Researcher: The target is the molybdopterin synthase sulfur carrier subunit from Aquimarina: MSKKRIKTLYFGRLAEITNKNEEMLEVASDQTVKELLHSISQNYKGLEKLSFKIALNQKIVEQDEPITNATEIALLPPFSGG

The starting binder is an antibody Fv: VH: EVQLQQSGAELVKPGASVKLSCTASGFTLNYLDMHWVKQRPEQGLEWIGRIFPREGLTKYDPKFQGKATITADTSSNTAYLQLSSLTSEDTAVYYCARMGYFDYWGQGTTLTVSS VL: DIVLTQSQKFMSTSVGDRVSVTCKASQNVYEPRAWYQQKPGQSPKALIYSASTRASGVPDRFTGSGSGTDFTLTISNVQSEDLAEYFCQQGYSVPLTFGGGTKLEIK

Predicted structure:
Amino acid sequence: MSKKRIKTLYFGRLAEITNKNEEMLEVASDQTVKELLHSISQNYKGLEKLSFKIALNQKIVEQDEPITNATEIALLPPFSGG
Amino acid sequence: EVQLQQSGAELVKPGASVKLSCTASGFTLNYLDMHWVKQRPEQGLEWIGRIFPREGLTKYDPKFQGKATITADTSSNTAYLQLSSLTSEDTAVYYCARMGYFDYWGQGTTLTVSS
Amino acid sequence: DIVLTQSQKFMSTSVGDRVSVTCKASQNVYEPRAWYQQKPGQSPKALIYSASTRASGVPDRFTGSGSGTDFTLTISNVQSEDLAEYFCQQGYSVPLTFGGGTKLEIK
Repeated sequence: MSKKRIKTLYFGRLAEITNKNEEMLEVASDQTVKELLHSISQNYKGLEKLSFKIALNQKIVEQDEPITNATEIALLPPFSGG
Repeated sequence: EVQLQQSGAELVKPGASVKLSCTASGFTLNYLDMHWVKQRPEQGLEWIGRIFPREGLTKYDPKFQGKATITADTSSNTAYLQLSSLTSEDTAVYYCARMGYFDYWGQGTTLTVSS
Repeated sequence: DIVLTQSQKFMSTSVGDRVSVTCKASQNVYEPRAWYQQKPGQSPKALIYSASTRASGVPDRFTGSGSGTDFTLTISNVQSEDLAEYFCQQGYSVPLTFGGGTKLEIK
């Protein structure tokens, strides 16, 4: 089983809820964005109620995207207007 | 209010299997992880594994692979821990706890394996 | 597996004191660090998660600090109800692991 670290960035309200701008998280090499987001949502009170937009290495992706070789994931809050 | 109600104490013989339950109230188990933790006086707390009930996805400590099976029934808002091939090493208190930061714990179920 | 060591199994203190419970990790566990309180005859209760965030209803005399390799639960102004065992825990790497516990006695 191959494990790696990914830099996770929190923007807007997510930085307030997590009380940090970034952290290093361990991920499995075969993990999807969806699986990582689920795990993060379970670690902070209040995150389980939110949805977010995701960028891998600064590129917006969908949740079914594999993490693969990404070294950075950014969690962006949803916009209230759209 | 959030509450985790666990099944009652069990006294079982070596070699048997047992299935412990943890019923949630005050929230819907479907979208929240449920974890199981073993406690013995001299060994402290040991994480067994967890389930994401909506998708039935589990993770286990390798030490409990083949010993423990974690399942959930979202219609009854209940998670289960099945322990097989019981030995005296399985005598412990077993807790369920929710989320990744364990904000709520069940009251514990005492399992005694005795011949 | 990441081993968490609480080098002091027992600590004794008095009401009003400040006490620190330490935890050493076998490798950097970053931010997913937690502390639990277990009073005699009860299940564990969350005190601190995500390194320094207090769980709901936890008094501010409980604080979490330190690094991903050496971290501390500090109890200021100890109260008689703080008689308990305290466990550190890491949530960075599966399997999740706990420290061996520190029993705090109040004189």

Where do they meet?

Modeller: The site spans strand residues including Arg5 and Glu23 to Glu26, a helix bearing His38 and Gln42, and loops around Lys20 and Lys45. Target residues have no prefix; H: and L: mark the binder's heavy and light chains, each numbered sequentially. All structures and outcomes are computed predictions, not measurements. Each variant is compared with the template, the best design so far.

Researcher: H:Glu55 forms a salt bridge with Lys34, and H:Tyr101 lies against Gln42 through Lys45. How would binding shift with H:Glu55 to Asp and H:Tyr101 to Asp?

Modeller: It would likely weaken greatly. No reliable pose emerges. Shortening one acid and exchanging a broad ring for a charge could each cost contact.

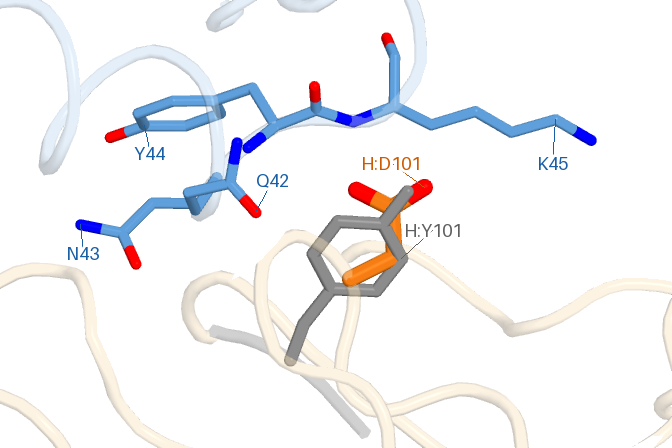
H:Tyr101 to Asp, overlaid on the template's pose, with the old side chain gray, the new orange and target Gln42 through Lys45 blue. Dashes in these pictures mark polar contacts in a single prediction; the text goes by what most predictions agree on, which may be fewer bonds.

Researcher: L:Tyr30 rests against Arg5 and Met24, and L:Glu31 pairs with Lys20. Is predicted binding better after L:Tyr30 to Arg, L:Glu31 to Phe and H:Tyr101 to Trp?

Modeller: No, much worse, and the binder's placement is uncertain. Arginine may repel Arg5, though either new ring could also crowd the interface.

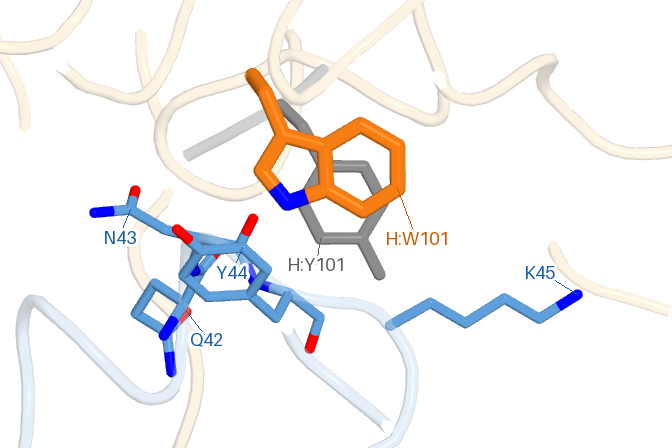
H:Tyr101 to Trp, overlaid near Gln42 through Lys45.

Researcher: Is L:Tyr30 to Phe alone, beside Arg5 and Met24, predicted to improve on the template?

Modeller: No, it is roughly equal, so tyrosine stays. Phenylalanine keeps both contacts, suggesting that the ring matters more than the hydroxyl here.

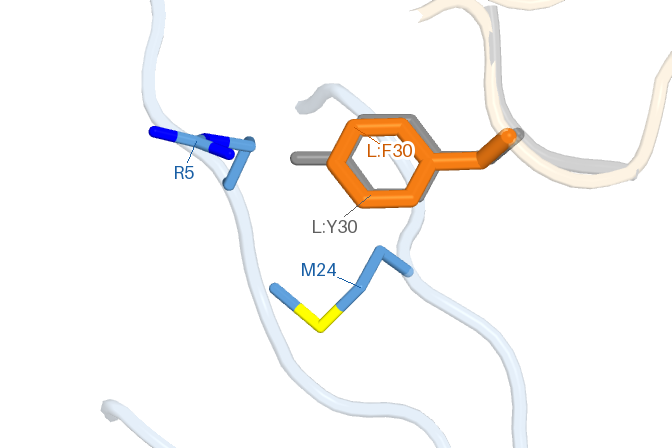
L:Tyr30 to Phe beside Arg5 and Met24.

Researcher: L:Glu31 has its Lys20 salt bridge, while L:Thr53 has no steady partner. Would L:Glu31 to Ser with L:Thr53 to Asn be a step backward?

Modeller: No, a predicted step forward, and both enter the template. L:Ser31 hydrogen-bonds to Glu23, and L:Asn53 to Asn19 and the Thr18 backbone. Together these bonds apparently outweigh losing the salt bridge and some packing by H:Met99 and H:Tyr101.

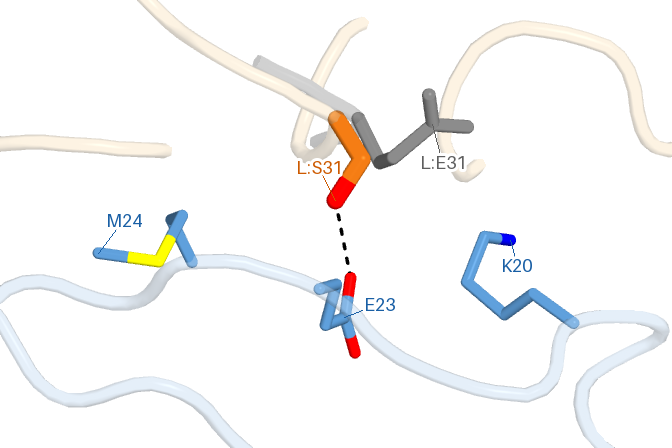
L:Glu31 to Ser among Lys20, Glu23 and Met24.

Researcher: L:Ser56 now only grazes Lys45. Describe the change in predicted affinity from L:Ser56 to Glu.

Modeller: Predicted affinity rises, and the replacement is kept. The longer, negative side chain forms a salt bridge with Lys45, which probably explains the gain.

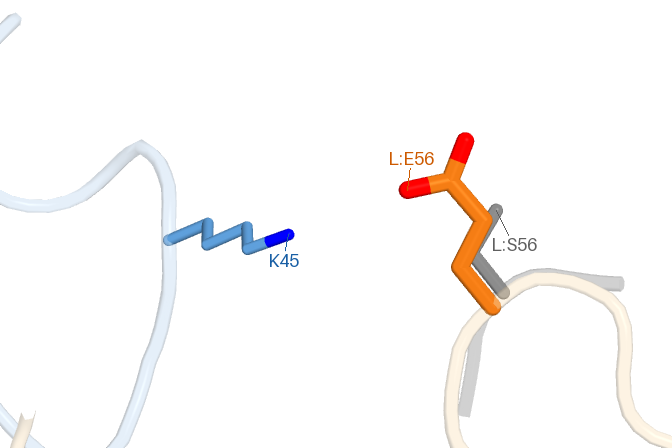
L:Ser56 to Glu beside Lys45.

Researcher: L:Tyr30 contacts Met24 and now hydrogen-bonds to Arg5, L:Ser31 bonds to Glu23, L:Tyr92 covers Arg5, Leu25 and Glu26, and L:Ser93 bonds to Glu26. How would binding shift with L:Tyr30 to Asp, L:Ser31 to Asp, L:Tyr92 to Met and L:Ser93 to Ala?

Modeller: It would probably weaken sharply, with no dependable pose. Likely costs include two lost rings, a lost serine bond to Glu26 and negative charge near Glu23.

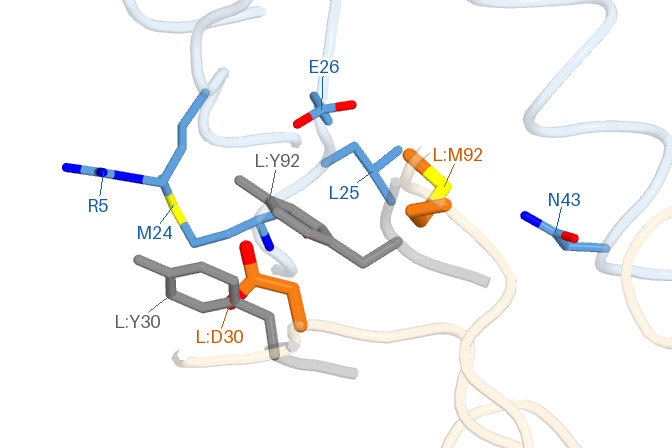
L:Tyr92 to Met and L:Tyr30 to Asp, overlaid near Arg5 and Met24 through Glu26.

Researcher: H:Tyr31 and H:Gly100 make backbone hydrogen bonds with Gln42, H:Leu32 brushes it, and H:Tyr101 contacts Asn43. Is predicted binding better after H:Tyr31 to Glu, H:Leu32 to Phe, H:Gly100 to Ser and H:Tyr101 to Phe?

Modeller: Better, yes, and all four carry forward. H:Ser100 keeps the backbone bond and adds packing against Gln42, while H:Phe101 reaches Asn43 and Tyr44. H:Glu31 and H:Phe32 only skim Gln42, and Lys45 loses its H:Met99 contact and H:Asp103 salt bridge. A closer helix fit may help, but no single replacement can be credited.

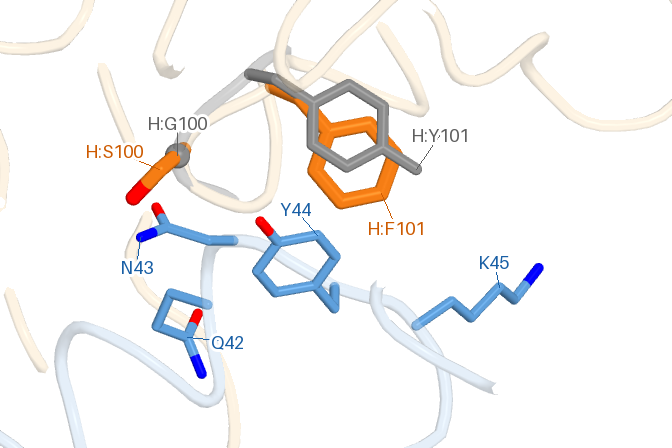
H:Tyr101 to Phe and H:Gly100 to Ser beside Gln42 through Lys45.

Researcher: H:Asp33 hydrogen-bonds to His38 and Gln42, H:Phe101 meets Asn43 and Tyr44, L:Ser31 bonds to Glu23, and L:Glu56 pairs with Lys45. Is an improvement predicted from H:Asp33 to Glu, H:Phe101 to Tyr, L:Ser31 to Glu and L:Glu56 to Ser?

Modeller: No, a large step backward, without a trustworthy pose. Three replacements reverse changes from favorable variants, and the longer acid at H:33 may misalign its hydrogen bonds.

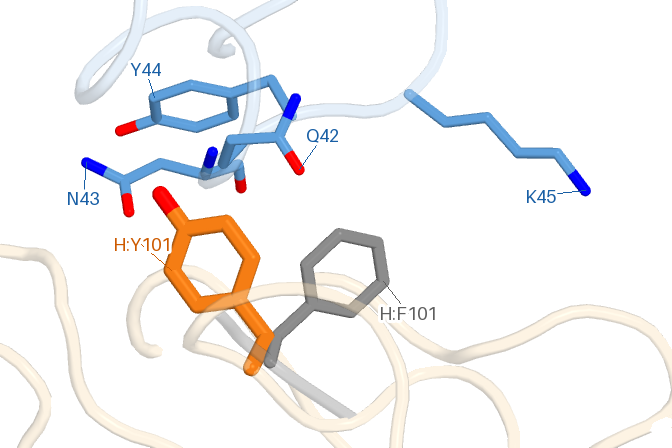
H:Phe101 to Tyr, overlaid near Gln42 through Lys45.

Researcher: H:Met99 leans on Gln42, L:Tyr30 engages Arg5 and Met24, and L:Pro32 skims Glu23 through Leu25. Would H:Met99 to Asn, L:Tyr30 to Met and L:Pro32 to Trp be a step backward?

Modeller: Yes, predicted binding worsens greatly, leaving the contacts uncertain. Tryptophan may be too bulky there, and the other replacements may sacrifice packing.

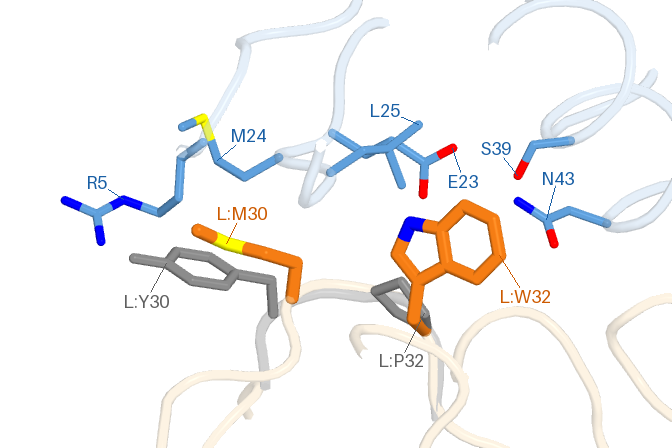
L:Pro32 to Trp and L:Tyr30 to Met, overlaid near Arg5 and Glu23 through Leu25.

Researcher: H:Phe52 rests on His38, L:Pro32 still skims the strand, and L:Tyr92 covers Arg5, Leu25 and Glu26. Describe the effect of H:Phe52 to Tyr, L:Pro32 to Leu and L:Tyr92 to Trp.

Modeller: Predicted affinity rises, making this the template. H:Tyr52 keeps the His38 contact, L:Leu32 settles against Leu25, and L:Trp92 adds Met24 packing and a Glu26 hydrogen bond. H:Met99 gains Tyr44 and Lys45, while H:Asp33 loses packing against His38 and H:Phe101 against Tyr44. Fuller hydrophobic coverage of the strand plausibly helps.

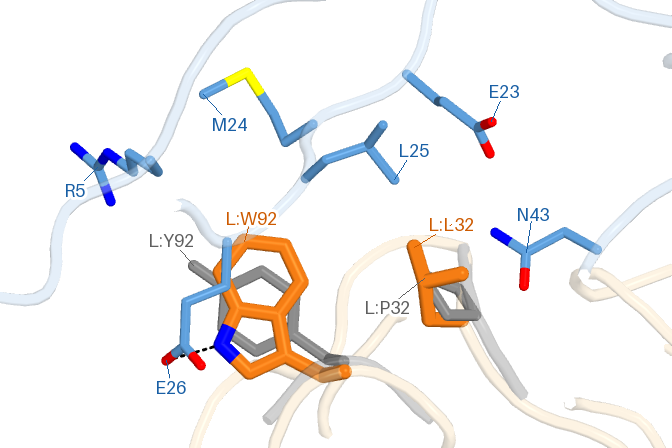
L:Tyr92 to Trp and L:Pro32 to Leu beside Arg5 and Glu23 through Glu26.

Researcher: H:Phe32 hardly reaches Gln42, and H:Asp103 again pairs with Lys45. How would binding shift with H:Phe32 to Trp and H:Asp103 to Asn?

Modeller: It would likely weaken severely, and no clear pose results. Neutral asparagine cannot keep the salt bridge, though tryptophan's bulk could also be responsible.

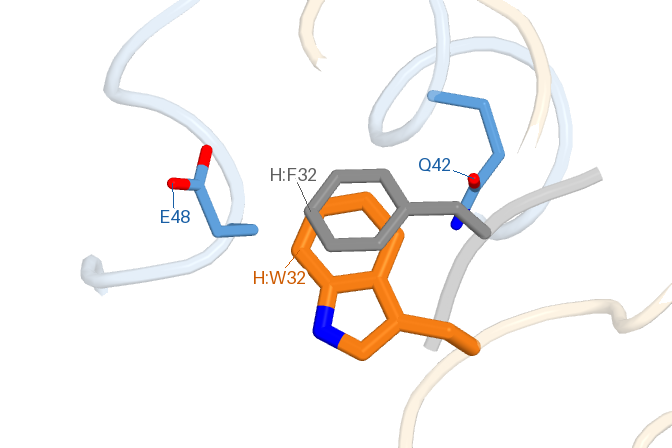
H:Phe32 to Trp near Gln42 and Glu48.

Researcher: H:Tyr52 touches His38, H:Phe101 touches Asn43, and L:Leu32 touches Leu25. Is predicted binding better after H:Tyr52 to Phe, H:Phe101 to Tyr and L:Leu32 to Pro?

Modeller: No, it's worse. Both rings keep their partners, but proline only grazes Met24 and Leu25, and H:Met99 loses Tyr44. The reduced packing is a likely cause.

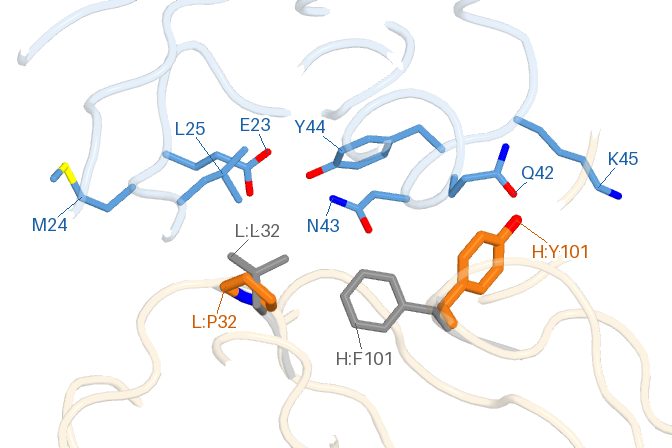
H:Phe101 to Tyr and L:Leu32 to Pro, with Glu23 through Leu25 and Gln42 through Lys45.

Researcher: H:Asp33 bonds to His38 and Gln42, H:Tyr104 brushes Lys45, and L:Ser31 bonds to Glu23. Are H:Asp33 to His, H:Tyr104 to Asn and L:Ser31 to Asp predicted to improve on the template?

Modeller: No, they are a major setback, with no settled placement. Histidine may disrupt the His38 bond, and the new aspartate may repel Glu23.

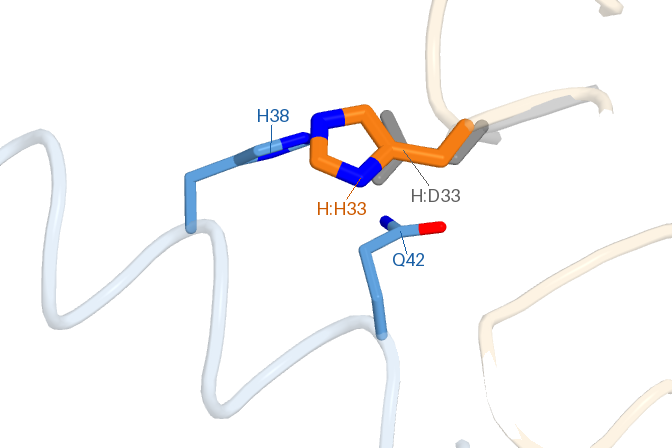
H:Asp33 to His, overlaid near His38 and Gln42.

Researcher: H:Phe101 contacts Asn43, and L:Asn53 bonds to Thr18 and Asn19. Would H:Phe101 to Tyr with L:Asn53 to Thr be a step backward?

Modeller: Yes, modelled binding worsens sharply and the pose becomes unreliable. Shorter threonine may miss asparagine's bonds. Yet the starting design docks with both restored residues, so contacts alone don't explain so large a drop.

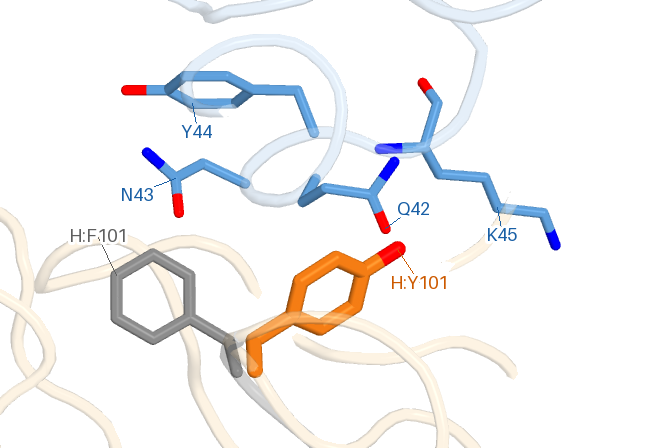
H:Phe101 to Tyr beside Gln42 through Lys45.

Researcher: H:Met99 spans Gln42, Tyr44 and Lys45, H:Ser100 bonds backbone to backbone with Gln42, and L:Leu32 meets Leu25. Describe the effect of H:Met99 to Leu, H:Ser100 to Pro and L:Leu32 to Val.

Modeller: Predicted affinity falls steeply, with no credible pose. Proline lacks an amide hydrogen and constrains the loop, possibly breaking the Gln42 bond. The other replacements may fit less snugly.

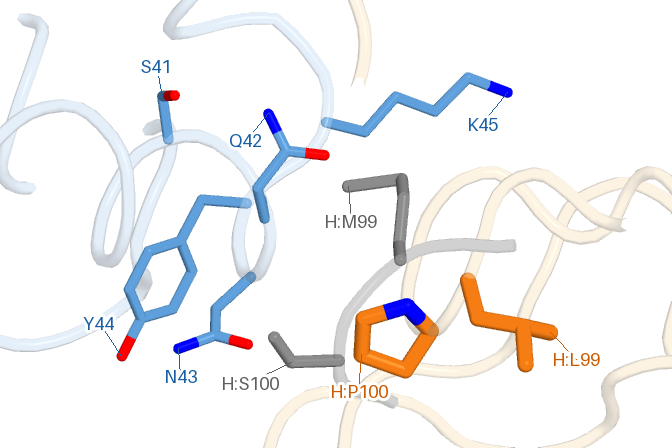
H:Met99 to Leu and H:Ser100 to Pro beside Ser41 through Lys45.

Researcher: H:Met99 has those same partners, and L:Tyr30 engages Arg5 and Met24. How would binding shift with H:Met99 to Val and L:Tyr30 to His?

Modeller: It would probably weaken greatly. H:Val99 retains only Gln42, and L:His30 only Met24. The bonds from L:Asn53 to Asn19 and L:Trp92 to Glu26 also vanish. The smaller side chains seem to lack reach, and added H:Phe101 packing doesn't compensate.

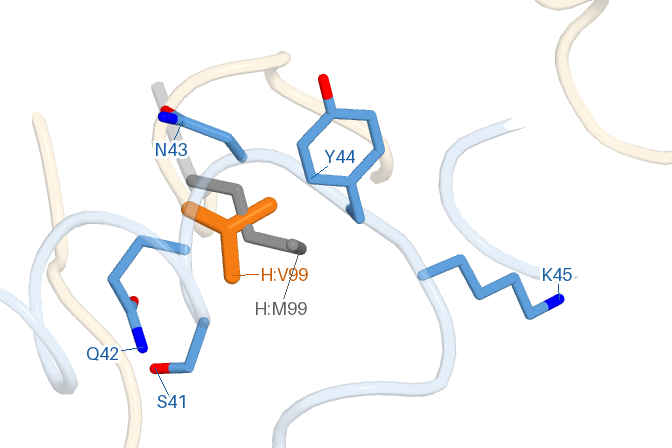
H:Met99 to Val beside Ser41 through Lys45.

Researcher: Which design is best overall?

Modeller: The template carrying H:Glu31, H:Phe32, H:Tyr52, H:Ser100, H:Phe101, L:Ser31, L:Leu32, L:Asn53, L:Glu56 and L:Trp92. Its interface is confidently modelled, and its predicted binding is far better than the starting design's: VH: EVQLQQSGAELVKPGASVKLSCTASGFTLNEFDMHWVKQRPEQGLEWIGRIYPREGLTKYDPKFQGKATITADTSSNTAYLQLSSLTSEDTAVYYCARMSFFDYWGQGTTLTVSS VL: DIVLTQSQKFMSTSVGDRVSVTCKASQNVYSLRAWYQQKPGQSPKALIYSASNRAEGVPDRFTGSGSGTDFTLTISNVQSEDLAEYFCQQGWSVPLTFGGGTKLEIK

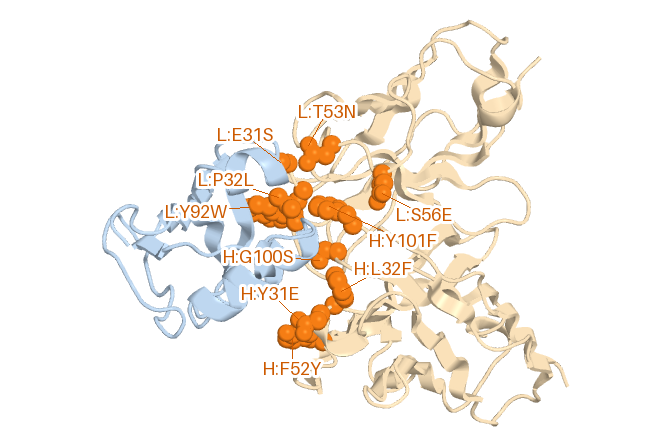
The final complex, with the target pale blue, the binder pale orange and changed side chains as orange spheres.

Researcher: What does this target want from a binder?

Modeller: Along the strands, the predictions favor aromatic rings at L:30 and L:92, leucine at L:32, and small hydroxyl side chains at L:31 and L:93 facing Glu23 and Glu26. Around the helix, they favor aspartate at H:33, rings at H:52 and H:101, long, flexible methionine at H:99, and serine at H:100 with its backbone available to Gln42. Asparagine at L:53 suits Thr18 and Asn19, while acids at L:56 and H:103 suit Lys45.

They disfavor acids at L:31, charged or smaller residues at L:30, shorter side chains at H:99, proline at H:100, and tryptophan at H:32, H:101 or L:32. Only the L:Glu56 gain is isolated; most other preferences are inferred from contacts and combined replacements.